Client: The target is a bacterial ParE-like toxin domain-containing protein, with this sequence: MISRTAERFRKLLADLPKETQRQAREAYAQFKKDPYYPGLHFKRVHSKRPIYAVRISREYRALGIQQDSEIIWFWVGSHTDYDNILKQLRHA

The starting binder is a nanobody: QLQLVESGGGLVQAGGSMRLSCAASGSITGYFMGWHRQAPGKQRELVAAILFTSTYHYDSVKGRFTISRDNTKNTVYLQMNSLKVEDTAVYYCARSSILNIDEYYWGQGTQVTVSS

Predicted starting complex, target first:
């Protein structure tokens, strides 16, 4: 599965703690090697839209959307904000 | 149809403060709202963004600039403190969709000029 990052994702990531940035690089490398590695918790998180999540760390998540044959990572942030985004997407 | 109108820009001395406002003609709830800036001869760059209650700031402005929003007024703010000459730019408000990452609505911009 091809994956890339949006400019917004890169800006959001740069605003996170340095350790979280390192963990994100590790998760991205693992995703490219095997997206289904259990530690990634790679999963679809919306029933109608092809929106996926991965775990960066205990406190941080990333969201991507599948377009054609690739996933575009468009958001990274706290687990609290992740929950709020998922709630809003269910109503959208 | 959606209109974003920036205000609050102008001339300010280095070390000073300024607050920009962006009034939207429609709802901003559930959208990424952002402030971008463009200095002469440079590319437009994201300065700060807000989604729900979470705020994000570019490293060069972190600790000096604060983005906020008032959903009941459909308005986004950028509080700029400890201003530097390097902050001189046209500041643009933008609304973008969470899911349609290519869909952006831009304001016309407001000039911020920081003099030494």
């Amino acid at each position: 599965m091809i994956s890339r990052t949006a400019e917004r994702f890169r800006k959001l990531l740069a605003d996170l703690p340095k350790e979280t940035q390192r963990q994100a690089r590790e998760a991205y490398a693992q995703f490219k090697k095997d997206p289904y590695y259990p530690g990634l918790h790679f999963k679809r998180v919306h029933s109608k839209r092809p929106i996926y999540a991965v775990r960066i760390s205990r406190e941080y998540r990333a969201l991507g959307i599948q377009q054609d044959s690739e996933i575009i990572w468009f958001w990274v942030g706290s687990h609290t904000d992740y929950d709020n985004i998922l709630k809003q997407l269910r109503h959208a | 149809q959606l209109q974003l109108v920036e205000s609050g820009g102008g001339l300010v001395q280095a070390g000073g403060s300024m607050r920009l406002s962006c009034a939207a003609s429609g709802s901003i709830t559930g959208y990424f709202m952002g402030w971008h800036r463009q200095a002469p001869g440079k590319q437009r760059e994201l300065v700060a963004a807000i989604l729900f209650t979470s705020t994000y700031h570019y490293d060069s402005v972190k600790g000096r600039f604060t983005i906020s929003r008032d959903n009941t007024k459909n308005t986004v703010y950028l509080q700029m403190n400890s201003l530097k000459v390097e902050d001189t730019a046209v500041y643009y408000c933008a609304r973008s969709s969470i899911l349609n990452i290519d869909e952006y609505y831009w304001g016309q911009g407001t000039q911020v000029t920081v003099s030494s």

Where do they meet?

Consultant: The target offers a helical stretch with R8, K11, L12 and D15, another with D81, N84, I85, Q88 and L89, and strands bearing I51, F74 and W75. The nanobody reaches them with all three CDR loops and some framework. Numbering runs sequentially along each chain, without an antibody scheme. All structures and effects here are computed, not measured in an experiment.

Client: Round 1 changes the binder's CDR1: G to Q at position 30 and F to V at position 32. What happens?

Consultant: G30 grazes the target's Q88, and F32 rests against its R8 and L12. The pair is predicted to diminish binding, so the starting design remains our baseline, the best so far. The variant has no reliable placement, and neither substitution can be blamed alone.

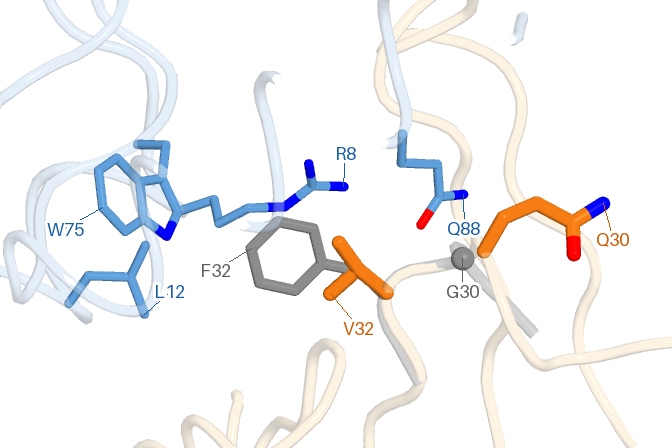
G to Q at position 30 and F to V at position 32, overlaid on the baseline pose near target R8, L12, W75 and Q88, with old side chains gray, new ones orange and target residues blue. In every panel, a dashed line is a polar contact in that particular model; some don't hold up in repeat predictions, and the text doesn't count them.

Client: What about round 2, F to Y at position 52?

Consultant: In CDR2, F52 lies against the target's N84, I85 and Q88. Tyrosine is predicted to stabilize the complex and joins the baseline. It contacts D81, N84 and I85 and hydrogen bonds to Q88. The hydroxyl probably suits the polar rim around I85 while the ring preserves the packing.

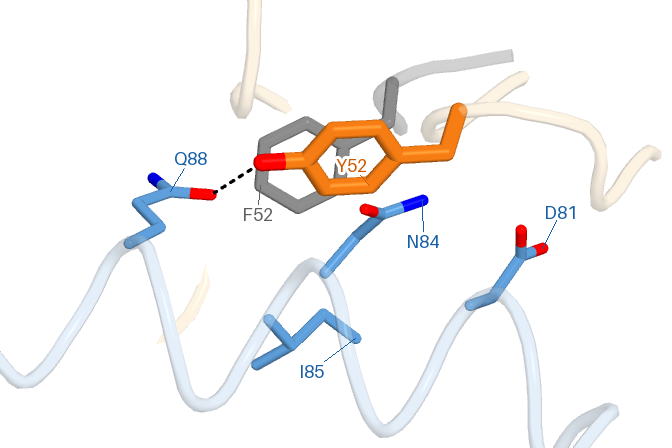
F to Y at position 52, with target D81, N84, I85 and Q88.

Client: And round 3, T to D at position 53?

Consultant: T53, also in CDR2, nestles against the target's D81, hydrogen bonding through both backbone and side chain. Aspartate is predicted to destabilize the complex severely and is dropped. No dependable pose emerges, but repulsion between neighboring carboxylates is a plausible cause.

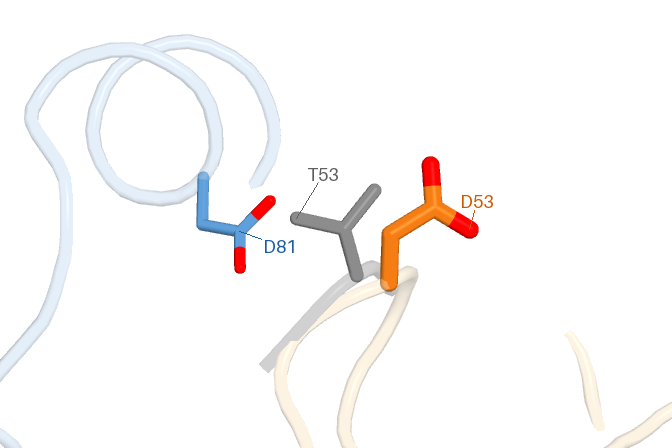
T to D at position 53, overlaid on the baseline pose beside target D81.

Client: Round 4 is L to F at position 99. How does it fare?

Consultant: This CDR3 leucine sits on the target's hydrophobic I51, F74 and L89. Predicted binding is essentially unchanged, and leucine stays. Phenylalanine additionally reaches R49 and I85, while the binder's I101 loses contact with target R8, so gains and losses may cancel.

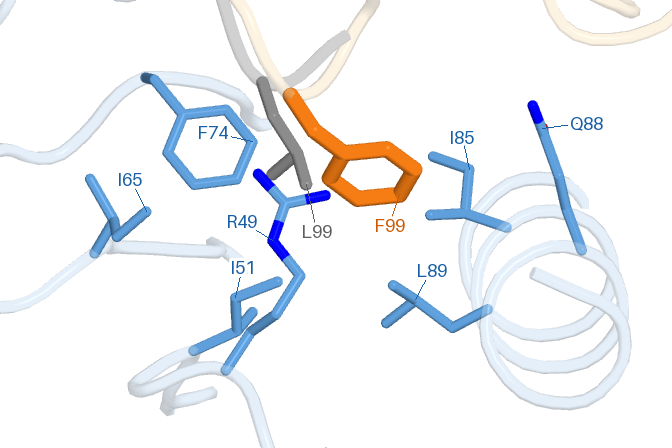
L to F at position 99, with target R49, I51, F74, I85 and L89.

Client: What does T to Y at position 53 do in round 5?

Consultant: It replaces the threonine bonded to target D81 and is predicted to diminish binding, so T53 stays. Tyrosine only brushes D81 and N84. The binder's Y52 and Y56 gain packing, but its D59 comes near the like-charged target D15. Losing the D81 hydrogen bonds probably outweighs the gains.

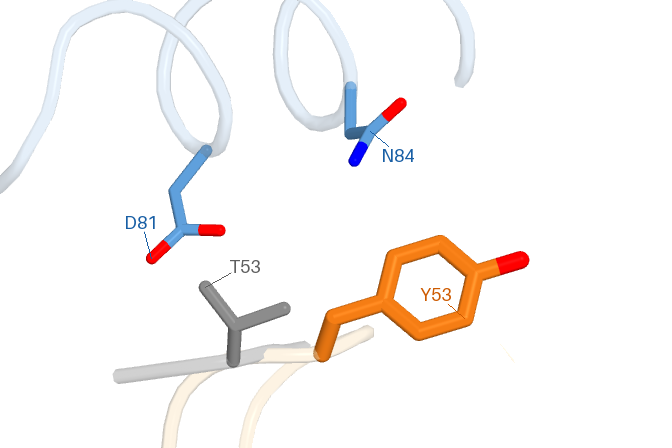
T to Y at position 53, with target D81 and N84.

Client: Round 6 combines F to W at position 32 with S to D at position 96. What follows?

Consultant: In this baseline, F32 touches the target's R8, L12 and W75, and S96 in CDR3 hydrogen bonds to R8. Together the substitutions are predicted to diminish binding sharply, and neither is kept. Aspartate might seem a natural partner for arginine, but without a trustworthy pose the cause is unresolved.

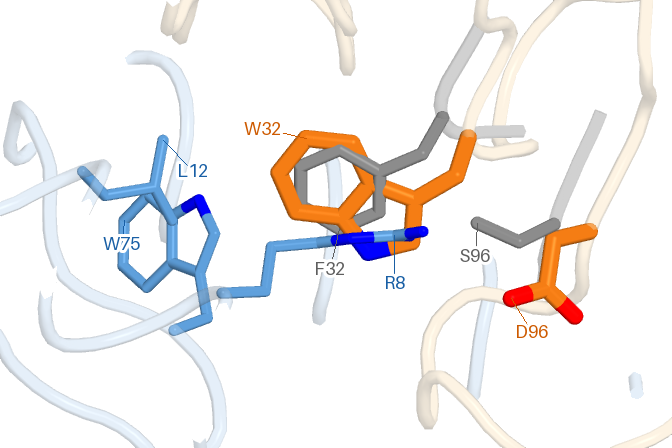
F to W at position 32 and S to D at position 96, with target R8, L12 and W75.

Client: And round 7, S to R at position 54 with Y to E at position 56?

Consultant: Both are in CDR2, where S54 hydrogen bonds to target D81 through backbone and side chain, and Y56 leans on target K11. The pair is predicted to destabilize the complex greatly and is discarded. The charges look complementary, yet the variant cannot be placed with confidence. Arginine may be too bulky here, though its effect is not isolated.

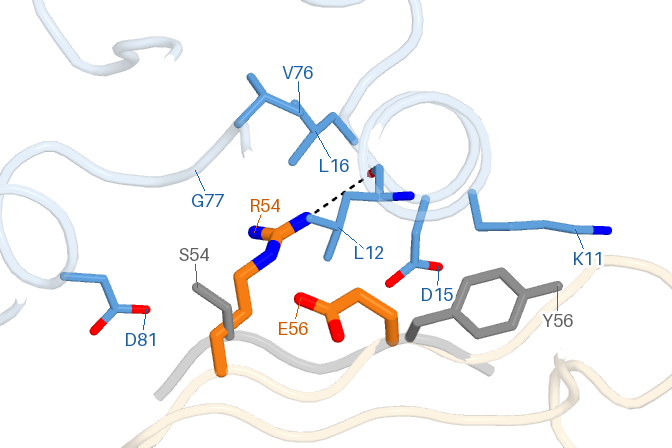
S to R at position 54 and Y to E at position 56, with target K11, D15, V76 and D81.

Client: Round 8 pairs F to W at position 32 with L to R at position 51. What is the result?

Consultant: F32 meets the target's R8, L12 and W75, while L51 in CDR2 meets its I85. This combination is predicted to diminish binding steeply, leaving the baseline as it is. The pose is uncertain. A crowded ring or a buried charge could each be responsible.

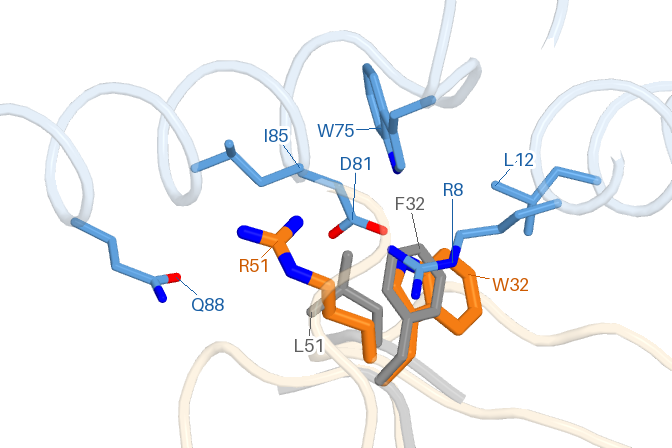
F to W at position 32 and L to R at position 51, overlaid on the baseline pose near target R8, L12, W75 and I85.

Client: How about L to I at position 51, in round 9?

Consultant: Exchanging the leucine on target I85 for its isomer is predicted to leave stability about the same, so leucine remains. Isoleucine gives up I85 and only skims W75 and D81. Similar size and hydrophobicity may matter more than that particular contact.

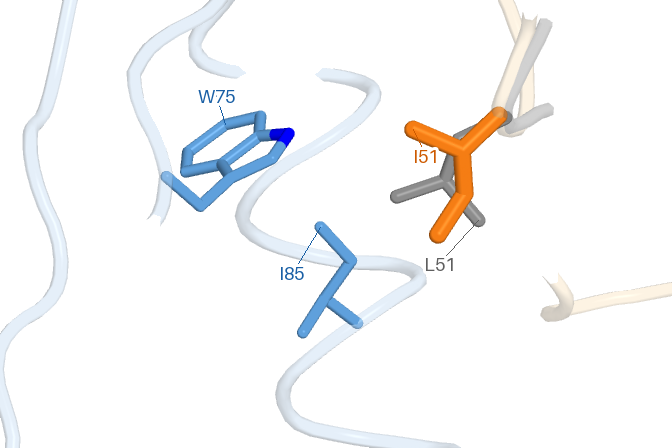
L to I at position 51, with target W75 and I85.

Client: Round 10 brings Y to L at position 56 and Y to F at position 58. What do they do?

Consultant: Y56 rests on target K11, while its CDR2 neighbor Y58 has no consistent partner. The pair is predicted to boost binding, and both are carried forward. L56 fits against R8, K11 and L12, and F58 lightly touches K11. Elsewhere, the binder's Y104 gains a hydrogen bond to R8, its S97 loses one, and its L46 leaves K11. Leucine may suit L12 and the hydrocarbon stems of the basic residues, but the credit belongs to the pair.

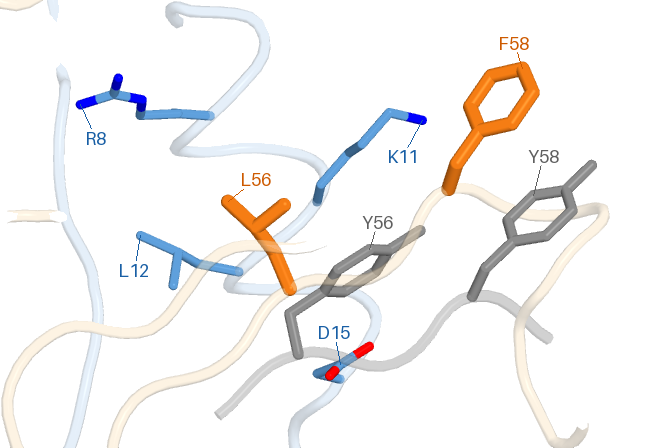
Y to L at position 56 and Y to F at position 58, with target R8, K11, L12 and D15.

Client: What of round 11, L to V at position 51 with S to N at position 54?

Consultant: L51 contacts target I85, and S54 bonds to target D81. These substitutions are predicted to destabilize the complex markedly and are set aside. Valine scarcely reaches W75 and D81, while asparagine bonds to the backbone of target V76. The binder's S97 regains its bond to R8. Losing the S54 link to D81 may hurt, as may shrinking position 51.

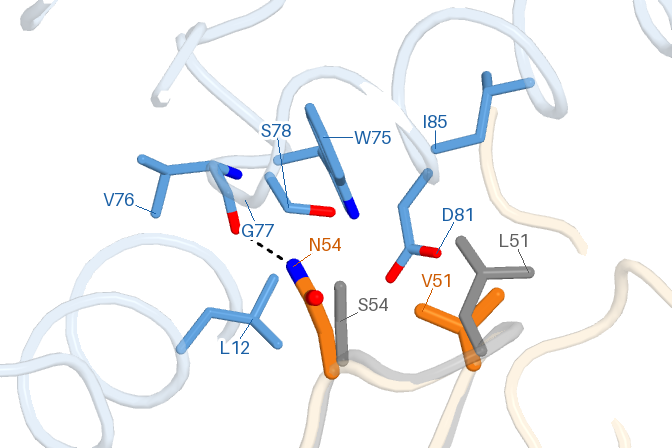
L to V at position 51 and S to N at position 54, with target W75, V76, D81 and I85.

Client: And S to T at position 54, in round 12?

Consultant: This adds a methyl group to the serine that holds target D81. It is predicted to diminish binding strongly, so serine stays. The hydrogen bonds survive, but binder T53 loses packing on D81, T55 its bond to target D15, and L56 its contact with target R8. The branch probably nudges the loop out of position.

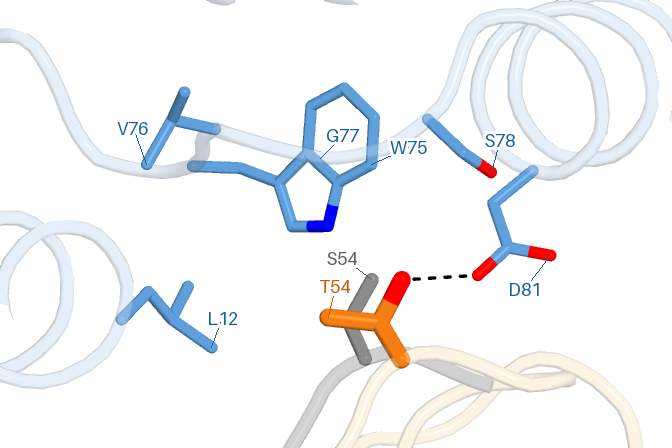
S to T at position 54, with target W75, V76, G77, S78 and D81.

Client: Round 13 is T to Y at position 55. What happens there?

Consultant: T55 in CDR2 hydrogen bonds to the target's D15. Tyrosine is predicted to destabilize the complex badly and is not retained. There is no credible pose to inspect, though a long ring presumably cannot put its hydroxyl where threonine does.

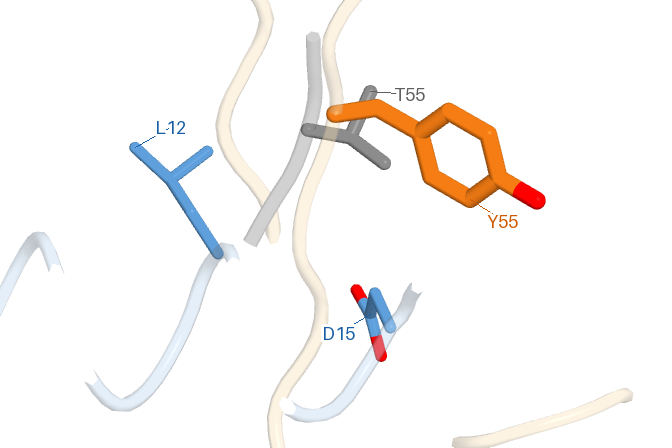
T to Y at position 55, with target L12 and D15.

Client: How does round 14 go, with F to Y at position 32?

Consultant: F32 now lies against the target's R8 and L12. The added hydroxyl is predicted to boost binding, and Y32 enters the baseline. It keeps R8 but not L12, while the binder's F58 settles onto target K11. Y32 shows no new hydrogen bond to the target, so its own contacts do not explain the gain.

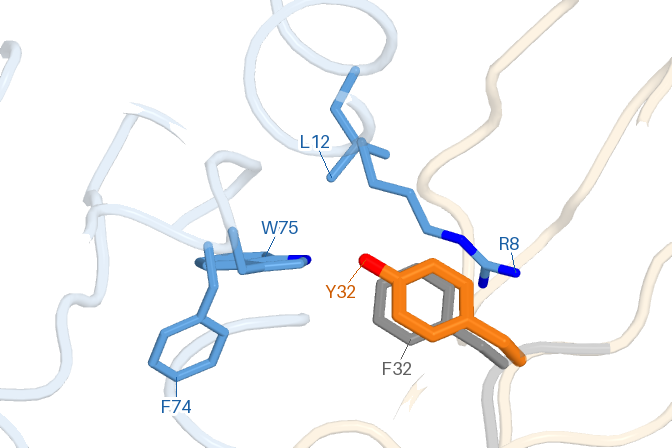
F to Y at position 32, with target R8, L12, F74 and W75.

Client: What about round 15, L to N at position 51?

Consultant: Leucine still sits against target I85. Asparagine is predicted to diminish binding drastically and is dropped. Its placement is unreliable, but a polar amide would likely shed water with little compensation in these hydrophobic surroundings.

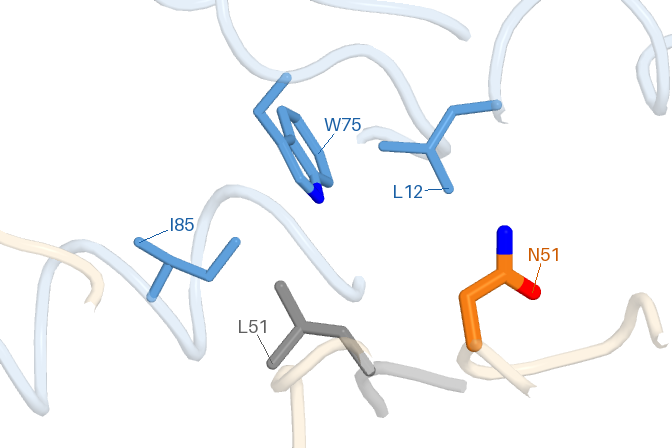
L to N at position 51, with target L12, W75 and I85.

Client: And L to Y at position 51, in round 16?

Consultant: Replacing the same leucine on target I85 with tyrosine is predicted to destabilize the complex severely, so L51 stays. Again no pose is convincing. Given that isoleucine is tolerated, the space probably suits a medium aliphatic side chain better than a ring.

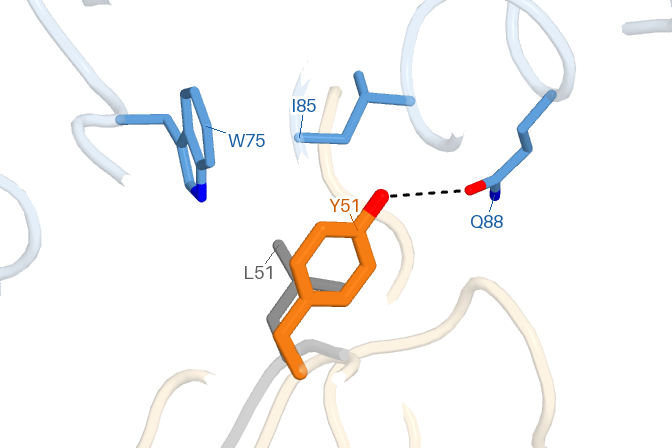
L to Y at position 51, with target W75, I85 and Q88.

Client: Round 17 changes Y to T at position 52. With what effect?

Consultant: Y52 covers the target's D81, N84 and I85, hydrogen bonding to Q88 and the N84 backbone. Threonine is predicted to diminish binding greatly and is rejected. Its contacts cannot be assigned, but it is probably too short to span that helix face, despite keeping a hydroxyl.

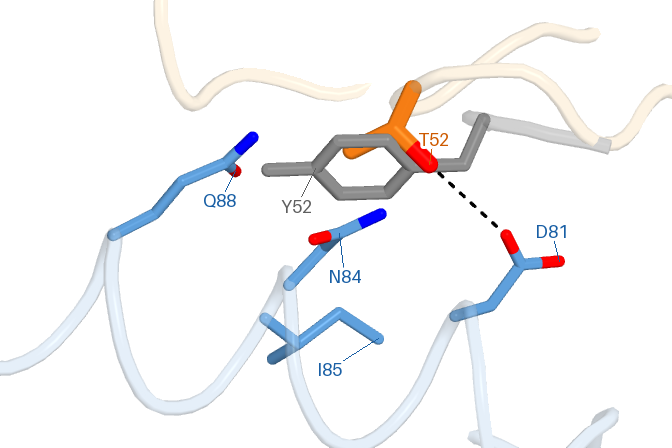
Y to T at position 52, with target D81, N84, I85 and Q88.

Client: What comes of T to Q at position 55, in round 18?

Consultant: T55 supplies a hydrogen bond to target D15. Glutamine is predicted to destabilize the complex, and the baseline holds. It makes only glancing contact with K11, L12 and D15, suggesting that polarity needs the appropriate reach here.

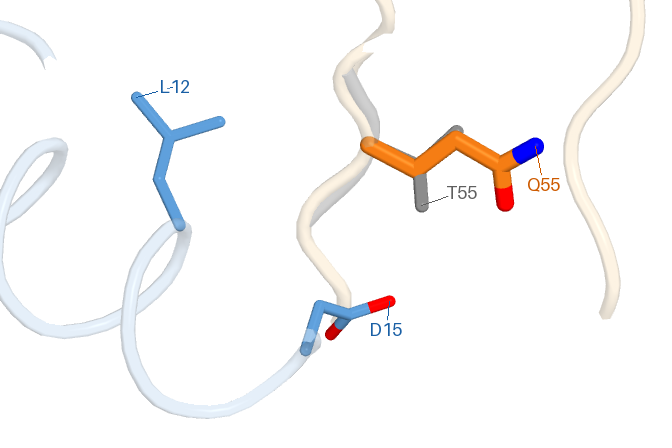
T to Q at position 55, with target L12 and D15.

Client: And round 19, I to P at position 101?

Consultant: I101 in CDR3 rests against the target's R8. Proline is predicted to stabilize the complex and is kept. It preserves that packing and adds a backbone hydrogen bond to R8. Its ring may restrain the loop so that its carbonyl faces the arginine.

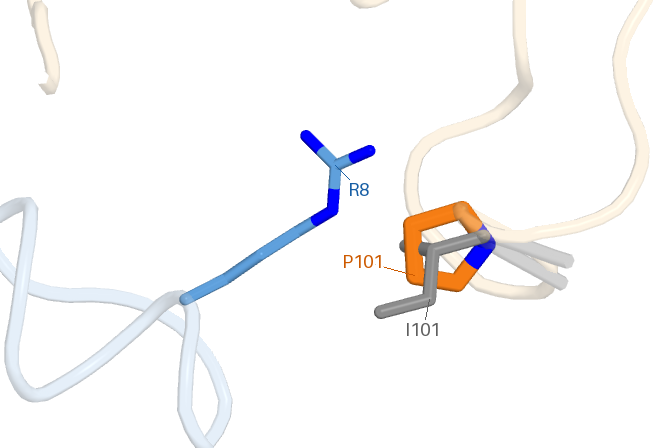
I to P at position 101, with target R8.

Client: Which design ranks highest overall?

Consultant: The baseline after round 19: QLQLVESGGGLVQAGGSMRLSCAASGSITGYYMGWHRQAPGKQRELVAAILYTSTLHFDSVKGRFTISRDNTKNTVYLQMNSLKVEDTAVYYCARSSILNPDEYYWGQGTQVTVSS

It carries F to Y at positions 32 and 52, Y to L at position 56, Y to F at position 58, and I to P at position 101. Together these are predicted to boost binding greatly over the start, and the interface is modelled with confidence.

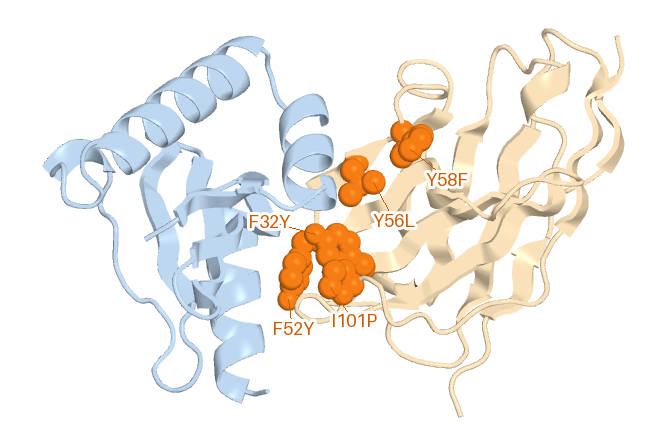
The whole final complex, with the target pale blue, the binder pale orange and side chains that differ from the start as orange spheres.

Client: So what does this target want from a binder?

Consultant: The predictions favor a closely fitted CDR2 with short hydroxyl side chains facing the target's acids: T53 and S54 for D81, and T55 for D15. Beside them, they favor leucine or isoleucine at binder position 51, and tyrosine at 52 to cover target I85 and bond to Q88.

Around the target's R8, K11 and L12, they favor packing from the binder's Y32 and its L56 and F58 pair, with Y104 and the P101 backbone hydrogen bonding to R8. Leucine or phenylalanine at binder position 99 serves the target's hydrophobic patch of I51, F74 and L89.

In the binder, they disfavor polar or aromatic residues at 51, a short side chain at 52, an acid or ring at 53, even an extra methyl at 54, and longer side chains at 55. Every variant that introduces a charge is also predicted to diminish binding, although most carry a second substitution, so an opposite charge nearby on the target is not enough reason to add one.